The target is a sulfurase from Pseudomonadota, or possibly one domain of it.

Target sequence: MPILNPTGQQARIEFLAVVSGEKGIASTAVDSLTLDFGGIVGDTHYGSTRASCARVQRQYPKGTEIHNCRQLSVLSLEEIEQIRQAMDIAELDPTWLGASLVISGIPDFTHVPPASRLIAENGTAIVIDMENAPCRFPGLVIEERFPGKGARFPREALGRRGVTCYVERPGTLVKGDTLQLHCPPKNNWQGWP

Starting binder sequence: NEEEIREDIRQALEFAKFIAENMEQSANGESDDMPLEVQLDLIERGLRLLRRMVRRIIRKARQ

Predicted complex (target, then binder):
Amino acid sequence: MPILNPTGQQARIEFLAVVSGEKGIASTAVDSLTLDFGGIVGDTHYGSTRASCARVQRQYPKGTEIHNCRQLSVLSLEEIEQIRQAMDIAELDPTWLGASLVISGIPDFTHVPPASRLIAENGTAIVIDMENAPCRFPGLVIEERFPGKGARFPREALGRRGVTCYVERPGTLVKGDTLQLHCPPKNNWQGWP
Amino acid sequence: NEEEIREDIRQALEFAKFIAENMEQSANGESDDMPLEVQLDLIERGLRLLRRMVRRIIRKARQ
């Protein structure tokens, strides 16, 4: 019995970028992404494993070798526009946020369930790990361009700053590619606090 | 004019508090998914911006 359901919803790839480390947290636009089981080839987040960070410090002592589920930062174009408007700034460049991939066409993208897949026509596939909580540091980048606005970023990005992903099936992604959304079954787990 | 200068000081204060929050995160190891050198560079850039804000206020106060 199949465990993932095609939703009939699809995303279009609007923008691709790599974090090389030369620009701090900022990513740099590229024409294509080469994905393997370690993530984006040439990206500072590349690796099948990573050292656990503060984001999972309630689960593991910092520096514990864990599976790298944070290989890509994937944002929604529609959500970026919502943040831009709420911050009252003329521009919000996804590279300032360290974005790897910007997509359009999926409503409420940041809240797409964990374990969902985005599958390209060529079979390249990434897994949504979880919502990516906004960091304060991009606020410093935004302040340089829009004085008085940068401190708003964490508050305004919360709940609409996209997701982290890891690679399930290697391949190449290019601008304009279509990604089909497949989701796990809904459930009403009764153990919530 | 004095009211404008006081509002400019309040905006600089708000930004200074934001820089302090970033510094606290770095000091507590709360942003360790990013290299510390990158964190410190961004903090330094923020401090340079704050200095420019204050210098601008000083120039207004002298006019």
């Amino acid at each position: 019995m199949p465990i993932l359901n095609p939703t009939g919803q699809q995303a279009r790839i609007e923008f691709l970028a790599v974090v090389s480390g030369e620009k701090g947290i900022a990513s740099t636009a590229v024409d294509s992404l080469t994905l393997d089981f370690g993530g984006i080839v040439g990206d500072t987040h590349y690796g099948s494993t990573r050292a656990s960070c503060a984001r999972v410090q309630r689960q593991y002592p910092k520096g514990t070798e864990i599976h790298n589920c944070r290989q890509l930062s994937v944002l929604s174009l529609e959500e970026i526009e919502q943040i831009r408007q709420a911050m009252d700034i003329a521009e919000l460049d996804p590279t300032w946020l360290g974005a790897s991939l910007v997509i359009s066409g999926i409503p409420d993208f940041t809240h797409v369930p964990p374990a969902s897949r985005l599958i390209a026509e060529n079979g390249t596939a990434i897994v949504i790990d979880m919502e990516n909580a906004p960091c304060r540091f991009p606020g410093l980048v935004i302040e340089e361009r829009f004085p008085g606005k940068g401190a708003r970023f964490p508050r305004e990005a919360l709940g609409r700053r996209g997701v982290t992903c890891y690679v399930e099936r290697p391949g190449t992604l290019v601008k304009g590619d279509t990604l089909q959304l497949h989701c796990p079954p809904k459930n009403n787990w009764q153990g919530w606090p | 004019n004095e009211e404008e200068i006081r509002e400019d000081i309040r905006q600089a204060l708000e930004f200074a508090k934001f820089i302090a929050e970033n510094m606290e995160q770095s000091a507590n190891g709360e942003s360790d998914d990013m290299p510390l050198e990158v964190q410190l560079d961004l903090i330094e850039r923020g401090l340079r911006l704050l200095r420019r804000m204050v210098r601008r206020i000083i120039r207004k106060a002298r006019q």

Every structure and effect on binding described here comes from computation, not experiment.

Should I expect L42->M + L49->I to preserve or alter the starting binder's predicted binding?

Prediction: Alter it, for the worse, so the start remains the reference. Both changes lie in binder helix 2. Position 42 keeps target F137 but trades I25 for L140, while 49 trades target E143 for L140. Binder N22 also loses a hydrogen bond to the target backbone, suggesting that side-chain shape matters even among hydrophobic residues.

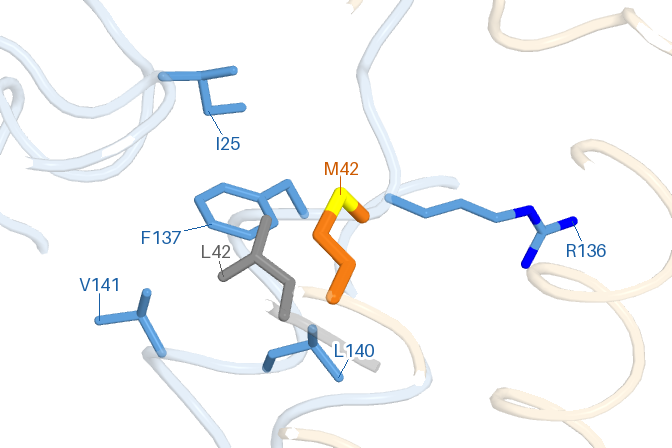
L42->M near target I25, F137 and L140, with the old side chain gray, the new one orange and target residues blue. These views use one predicted model apiece and draw its polar contacts as dashes; the text follows the consensus of the predictions, so the two can differ.

I need predicted binding at least as good as the reference's. Does F18->Y + S31->R + D33->E clear that bar?

Prediction: No, it falls short. In the reference, helix 1's F18 lies against target R136, G139, L140, A151 and P154, while loop residues S31 and D33 meet target F137 and R55/R70, respectively. The candidate cannot be placed reliably, leaving the cause unknown.

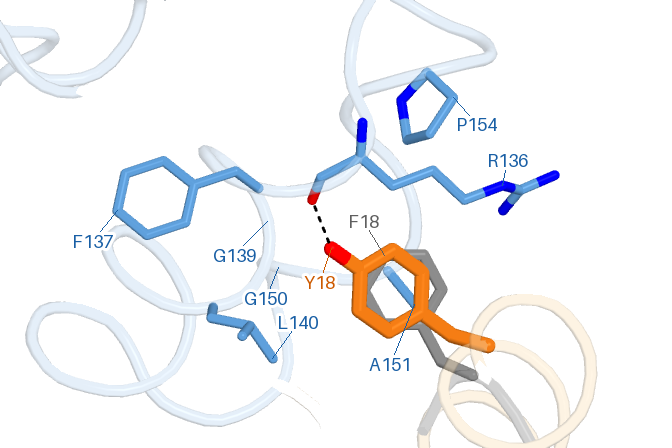
F18->Y near target R136, G139, L140 and P154.

Does I43->F + M53->D weaken predicted binding?

Prediction: No, it strengthens it, and this candidate becomes the reference. In helix 2, position 43 loses its hold on target F137, and D53 puts negative charge near target E143, so these contacts do not explain the gain. Elsewhere, binder L42 and L49 pick up target L140, and binder Q11 reaches target G148.

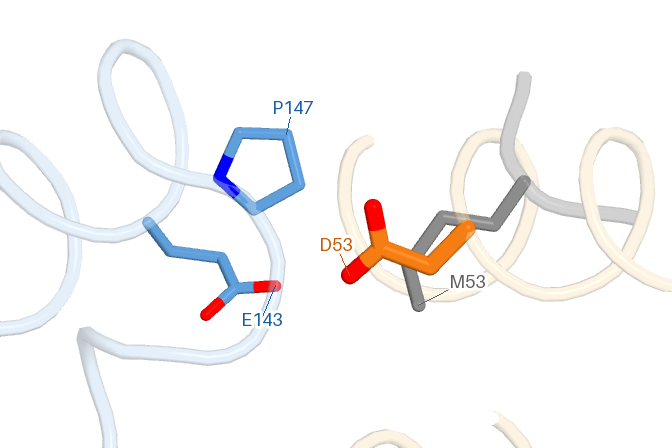
M53->D near target E143 and P147.

Any predicted binding penalty from F18->Y + M34->L?

Prediction: None; it's a bonus, and both changes enter the reference. Binder Y18 keeps the ring's packing, adds target L140, and hydrogen-bonds to the backbone of target R136, G139 and L140, presumably through its hydroxyl. In the loop, L34 covers hydrophobic target I25 and F137, where methionine had no stable contact. Either change could contribute.

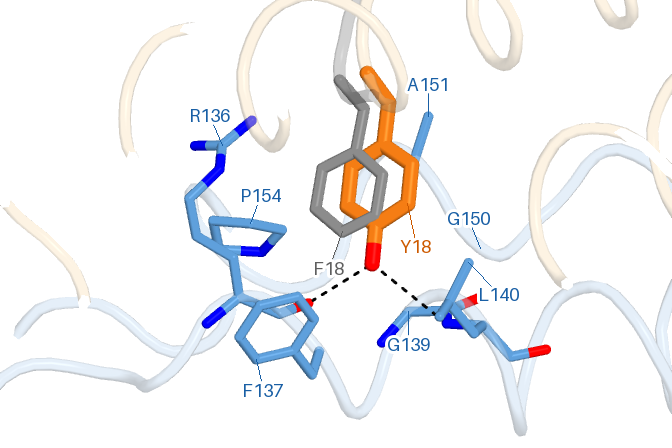
F18->Y beside target R136, G139, L140 and A151.

Does E14->Y + R52->Y weaken or strengthen predicted binding?

Prediction: Weakens it greatly, and the reference stands. Helix 1's E14 only grazes target A151, but helix 2's R52 hydrogen-bonds to the backbone of target E143 and E144. Tyrosine may be a poor substitute for arginine at that acidic patch, though the candidate's placement is too uncertain to tell.

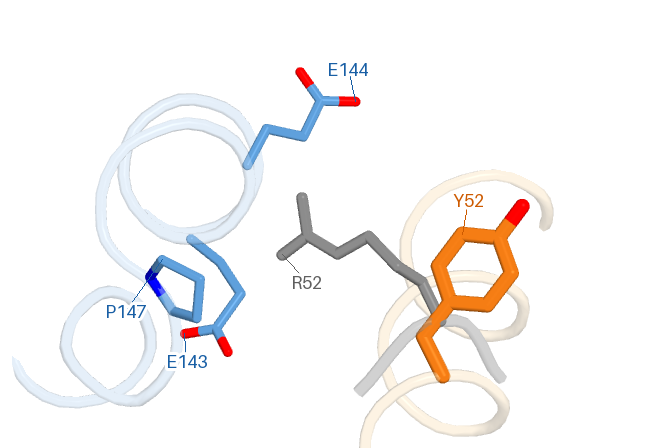
R52->Y near target E143, E144 and P147.

Does modelled binding get worse or better with Y18->N + P35->S?

Prediction: Much worse, most likely, so neither is kept. Binder N18 reaches only target A151, giving up the ring's broad packing and its hydrogen bonds to target R136, G139 and L140. Loop position 35 has no lasting contact either way. Asparagine is probably too small for the site, although losing proline could also loosen the loop.

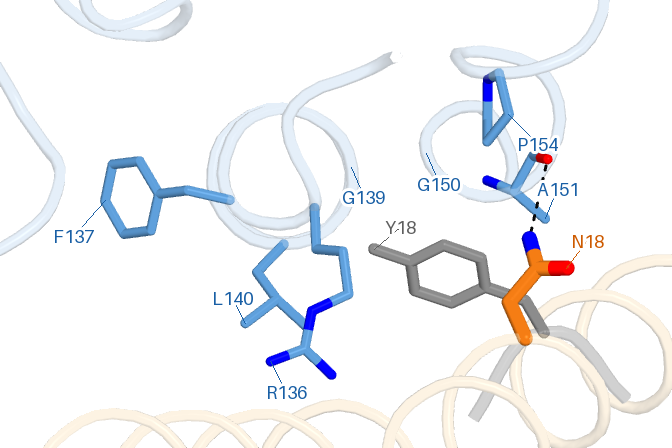
Y18->N near target R136, L140 and A151.

Should I expect D41->E + D53->M to leave predicted binding intact?

Prediction: No, it changes greatly for the worse, and both are dropped. Helix 2 position 41 stays clear of the target, while M53 removes the like-charge pairing with target E143. Binder D32 loses target A54, and binder L49 loses target L140. Together with the earlier M53->D candidate, this hints that aspartate helps indirectly, for reasons its own contacts do not reveal.

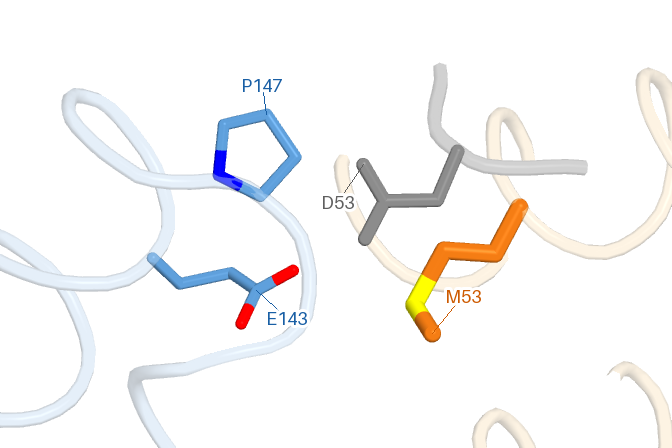
D53->M near target E143 and P147.

Does Q39->H + R45->I + L49->R at least match the reference's predicted binding?

Prediction: No, it falls far short and has no dependable placement. Along the reference's helix 2, Q39 brushes target F137, R45 forms a salt bridge with target E144, and L49 rests on target L140 and E144. Removing a paired charge and putting another against a hydrophobic surface are both plausible costs.

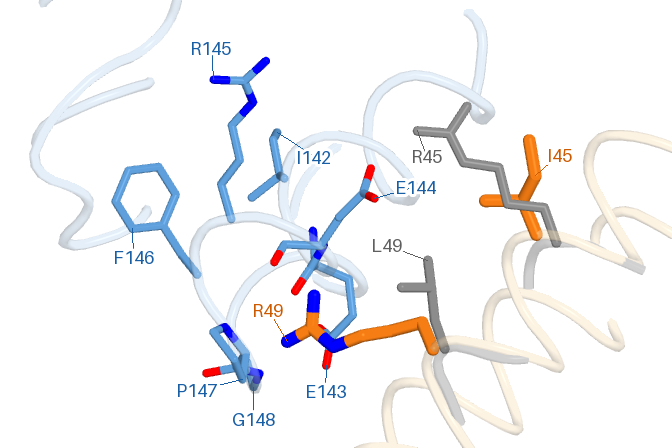
L49->R + R45->I near target E143 and E144, with the candidate overlaid on the reference's pose.

Does F15->L + R56->V weaken predicted binding?

Prediction: Yes, severely, so the reference stays. In helix 1, L15 keeps target E143 but loses L140, and binder Y18 loses two hydrogen bonds. In helix 2, V56 gives up only a faint contact with target P147. The larger F15 ring may cover L140 while helping to seat Y18.

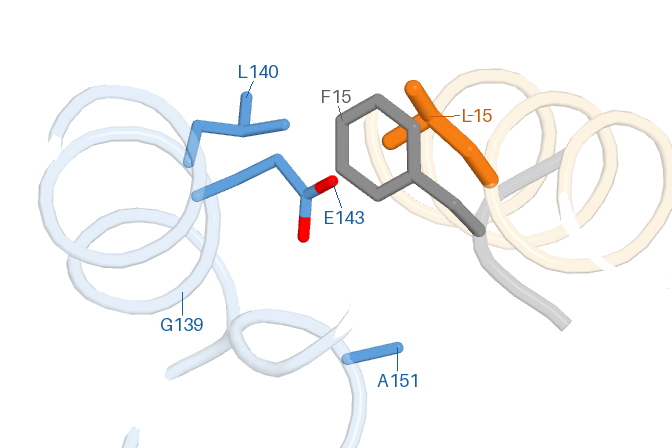
F15->L near target L140 and E143.

Is there a predicted penalty from F15->L + Y18->F + R52->L?

Prediction: Yes, a penalty, and the candidate is set aside. Binder L15 again misses target L140. Binder F18 keeps the ring's packing but has no hydroxyl for hydrogen bonding, and L52 lets go of target E143 and E144. Any of these losses could matter, though the setback is smaller than with F15->L + R56->V, so the costs may not simply add.

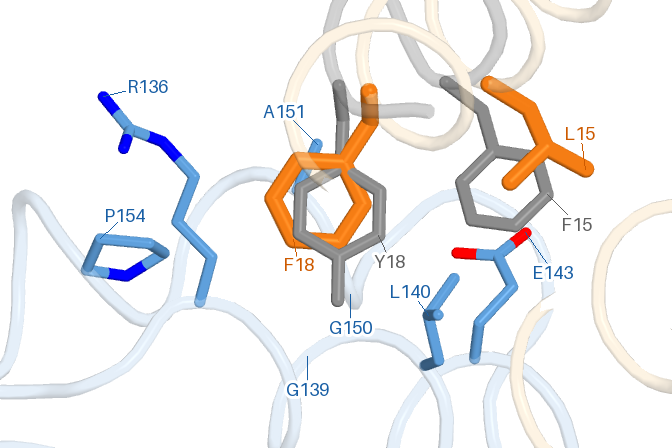
Y18->F + F15->L near target R136, L140 and E143.

Does D32->E + D33->E + L42->V strengthen or weaken modelled binding?

Prediction: Weakens it sharply, leaving the reference in place. In the binder loop, D32 touches target C53, hydrogen-bonds to the A54 backbone and pairs with K62; the longer E32 abandons these for target R55. Binder E33 still pairs with R55, and V42 still meets target F137 and L140. Position 32 may therefore need aspartate's short reach as well as its charge.

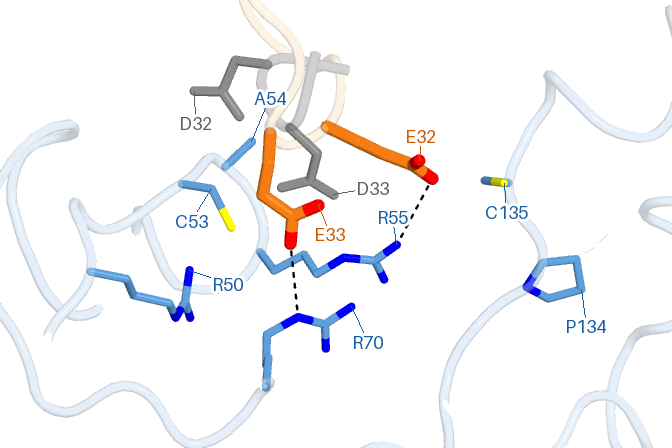
D32->E + D33->E near target C53, A54, R55 and R70.

Can you tell me whether F15->L + G29->N makes predicted binding worse or better?

Prediction: Far worse, most likely, and neither is adopted. Loop residue N29 preserves glycine's backbone hydrogen bond to target K62. Binder L15 once more loses target L140, and binder Y18 sheds the same two hydrogen bonds as with F15->L + R56->V. The repetition points toward position 15, although it is never changed alone.

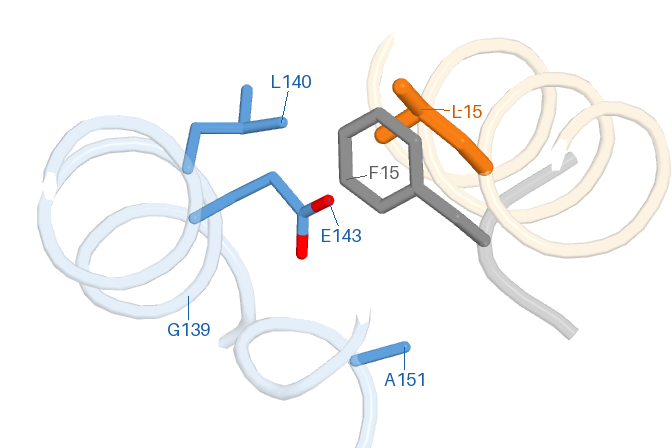
F15->L beside target G139, L140 and E143.

Should I expect E21->G + D32->Y + L42->I to alter predicted binding?

Prediction: Yes, greatly for the worse, so the reference holds. Helix 1's G21 forfeits a salt bridge to target R136, and glycine tends to destabilize helices. Binder Y32 leaves target C53, A54 and K62 for C135 and R136, while binder I42 loses target L140. With all three regions disturbed, no single change can be blamed.

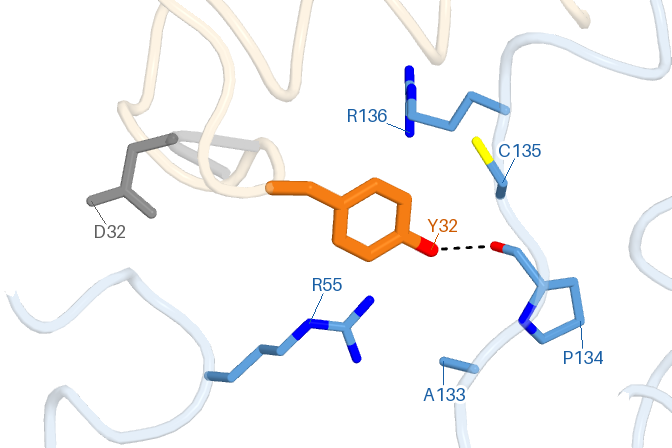
D32->Y near target C135 and R136, with the reference binder overlaid on the candidate's pose.

I need to keep the reference's predicted binding. Does G29->H + E30->I manage that?

Prediction: No, it falls short and is discarded. Binder H29 loses the backbone hydrogen bond to target K62, and position 30 only skims target A54 before and after. Binder D32 also loses its hydrogen bond to A54, suggesting that these bulky replacements shift the loop.

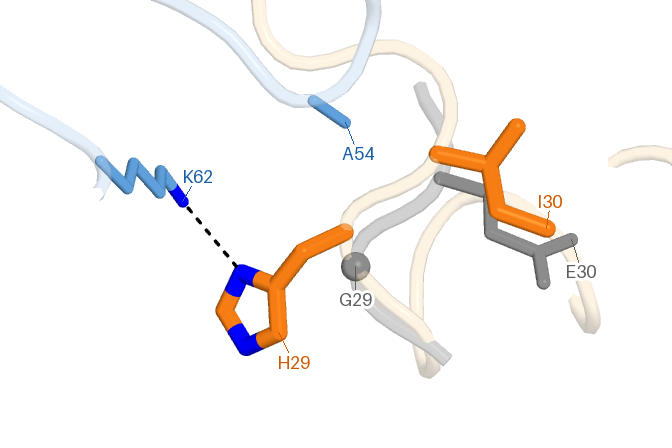
G29->H + E30->I near target A54 and K62.

Is predicted binding weakened by F15->H + N22->M + R52->T?

Prediction: Yes, heavily, and the reference is retained. Binder H15 is more polar than the ring covering target L140, M22 cannot replace helix 1 asparagine's hydrogen bond to target R136, and T52 is probably too short for target E143 and E144. These are inferences, since no trustworthy pose emerges.

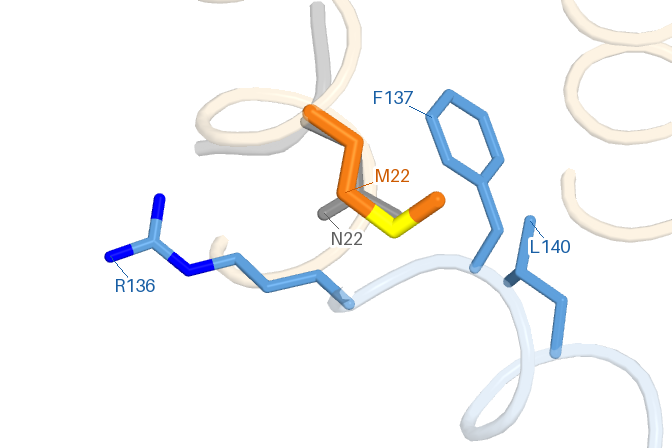
N22->M near target R136, F137 and L140.

Any cost to predicted binding from E14->K + Y18->I + D32->E?

Prediction: Yes, a large one, so none is kept. Binder K14 reverses a charge at the interface edge near target A151, I18 removes both ring and hydroxyl, and E32 lengthens the acid that pairs with target K62. The pose is uncertain, but the result agrees with earlier setbacks on replacing Y18 or D32.

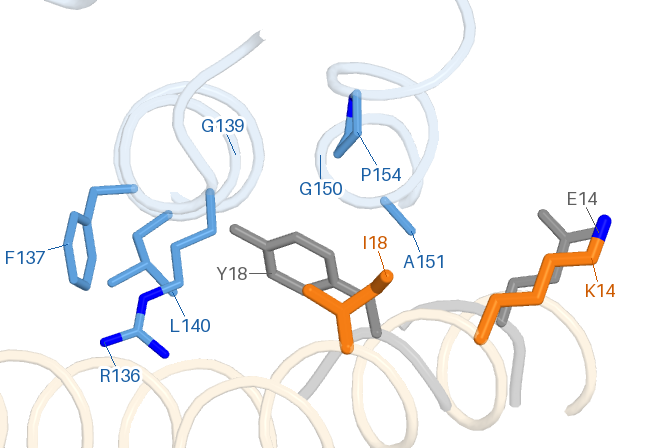
Y18->I + E14->K near target R136, L140 and A151.

Does E24->R + D33->E + R45->K weaken or strengthen predicted binding?

Prediction: Strengthens it, making this candidate the reference. Helix 1 position 24 has no stable target contact either way. Binder E33 and K45 preserve salt bridges to target R55 and E144, respectively. Elsewhere, binder L34 gains target G24 and binder Q39 settles against target F137. The fit may improve indirectly, but the changed residues' own contacts do not explain the gain.

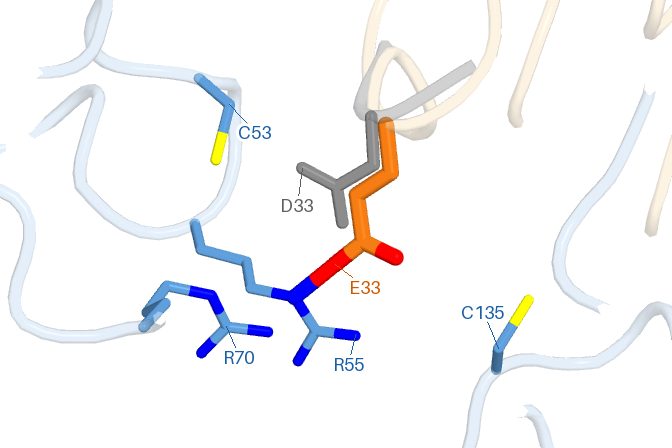
D33->E near target C53, R55 and R70.

Is modelled binding worse or better with Q11->E + V38->I + K45->R?

Prediction: Worse, most likely, so the reference stays. Helix 1's E11 still touches target G148, now with a negative charge, and binder R45 keeps the salt bridge to target E144. In helix 2, I38 loses valine's contact with target K23. That loss may contribute, but the other changes cannot be ruled out.

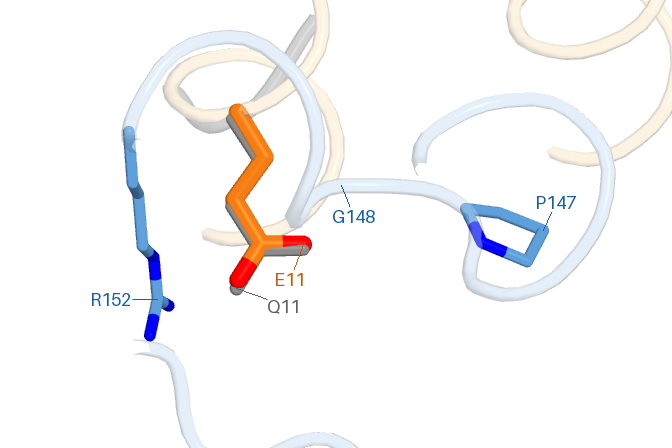
Q11->E near target P147, G148 and R152.

The best design overall is the candidate that adds E24->R + D33->E + R45->K to the retained I43->F + M53->D and F18->Y + M34->L. It is predicted to bind far better than the start, with a confidently modelled interface.

Final binder sequence: NEEEIREDIRQALEFAKYIAENMRQSANGESDELPLEVQLDLFEKGLRLLRRDVRRIIRKARQ

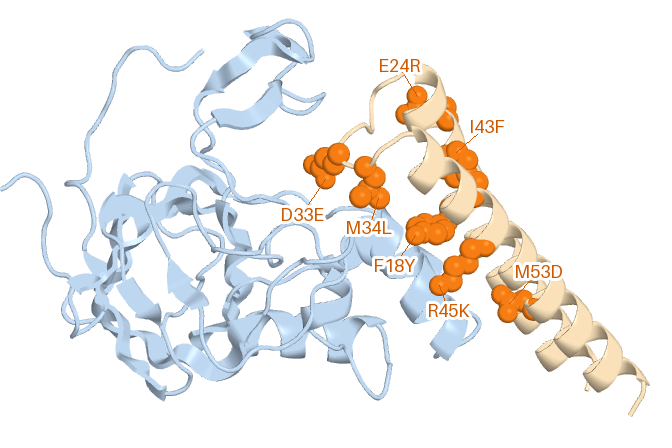
The final complex, with the target pale blue, the binder pale orange and side chains that differ from the start as orange spheres.

The predictions favor a binder that covers the target's hydrophobic I25, F137 and L140 while pairing with the polar groups around them. In helix 1, that means a large hydrophobic ring at F15, a ring and hydroxyl at Y18 to meet the target backbone, and a hydrogen-bonding N22 facing target R136. Binder L34, L42 and L49 supply further hydrophobic packing. In the loop, they favor flexible G29 and short, acidic D32 by target A54 and K62, with an acid at 33 for target R55. Helix 2 does best with positive K45 and R52 facing target E143 and E144, and with D53 despite its like charge.

Because changes always come in groups, these individual preferences remain inferences. The predictions argue against shrinking binder positions 15 or 18, enlarging 29 or 32, and removing the positive charge at 45 or 52.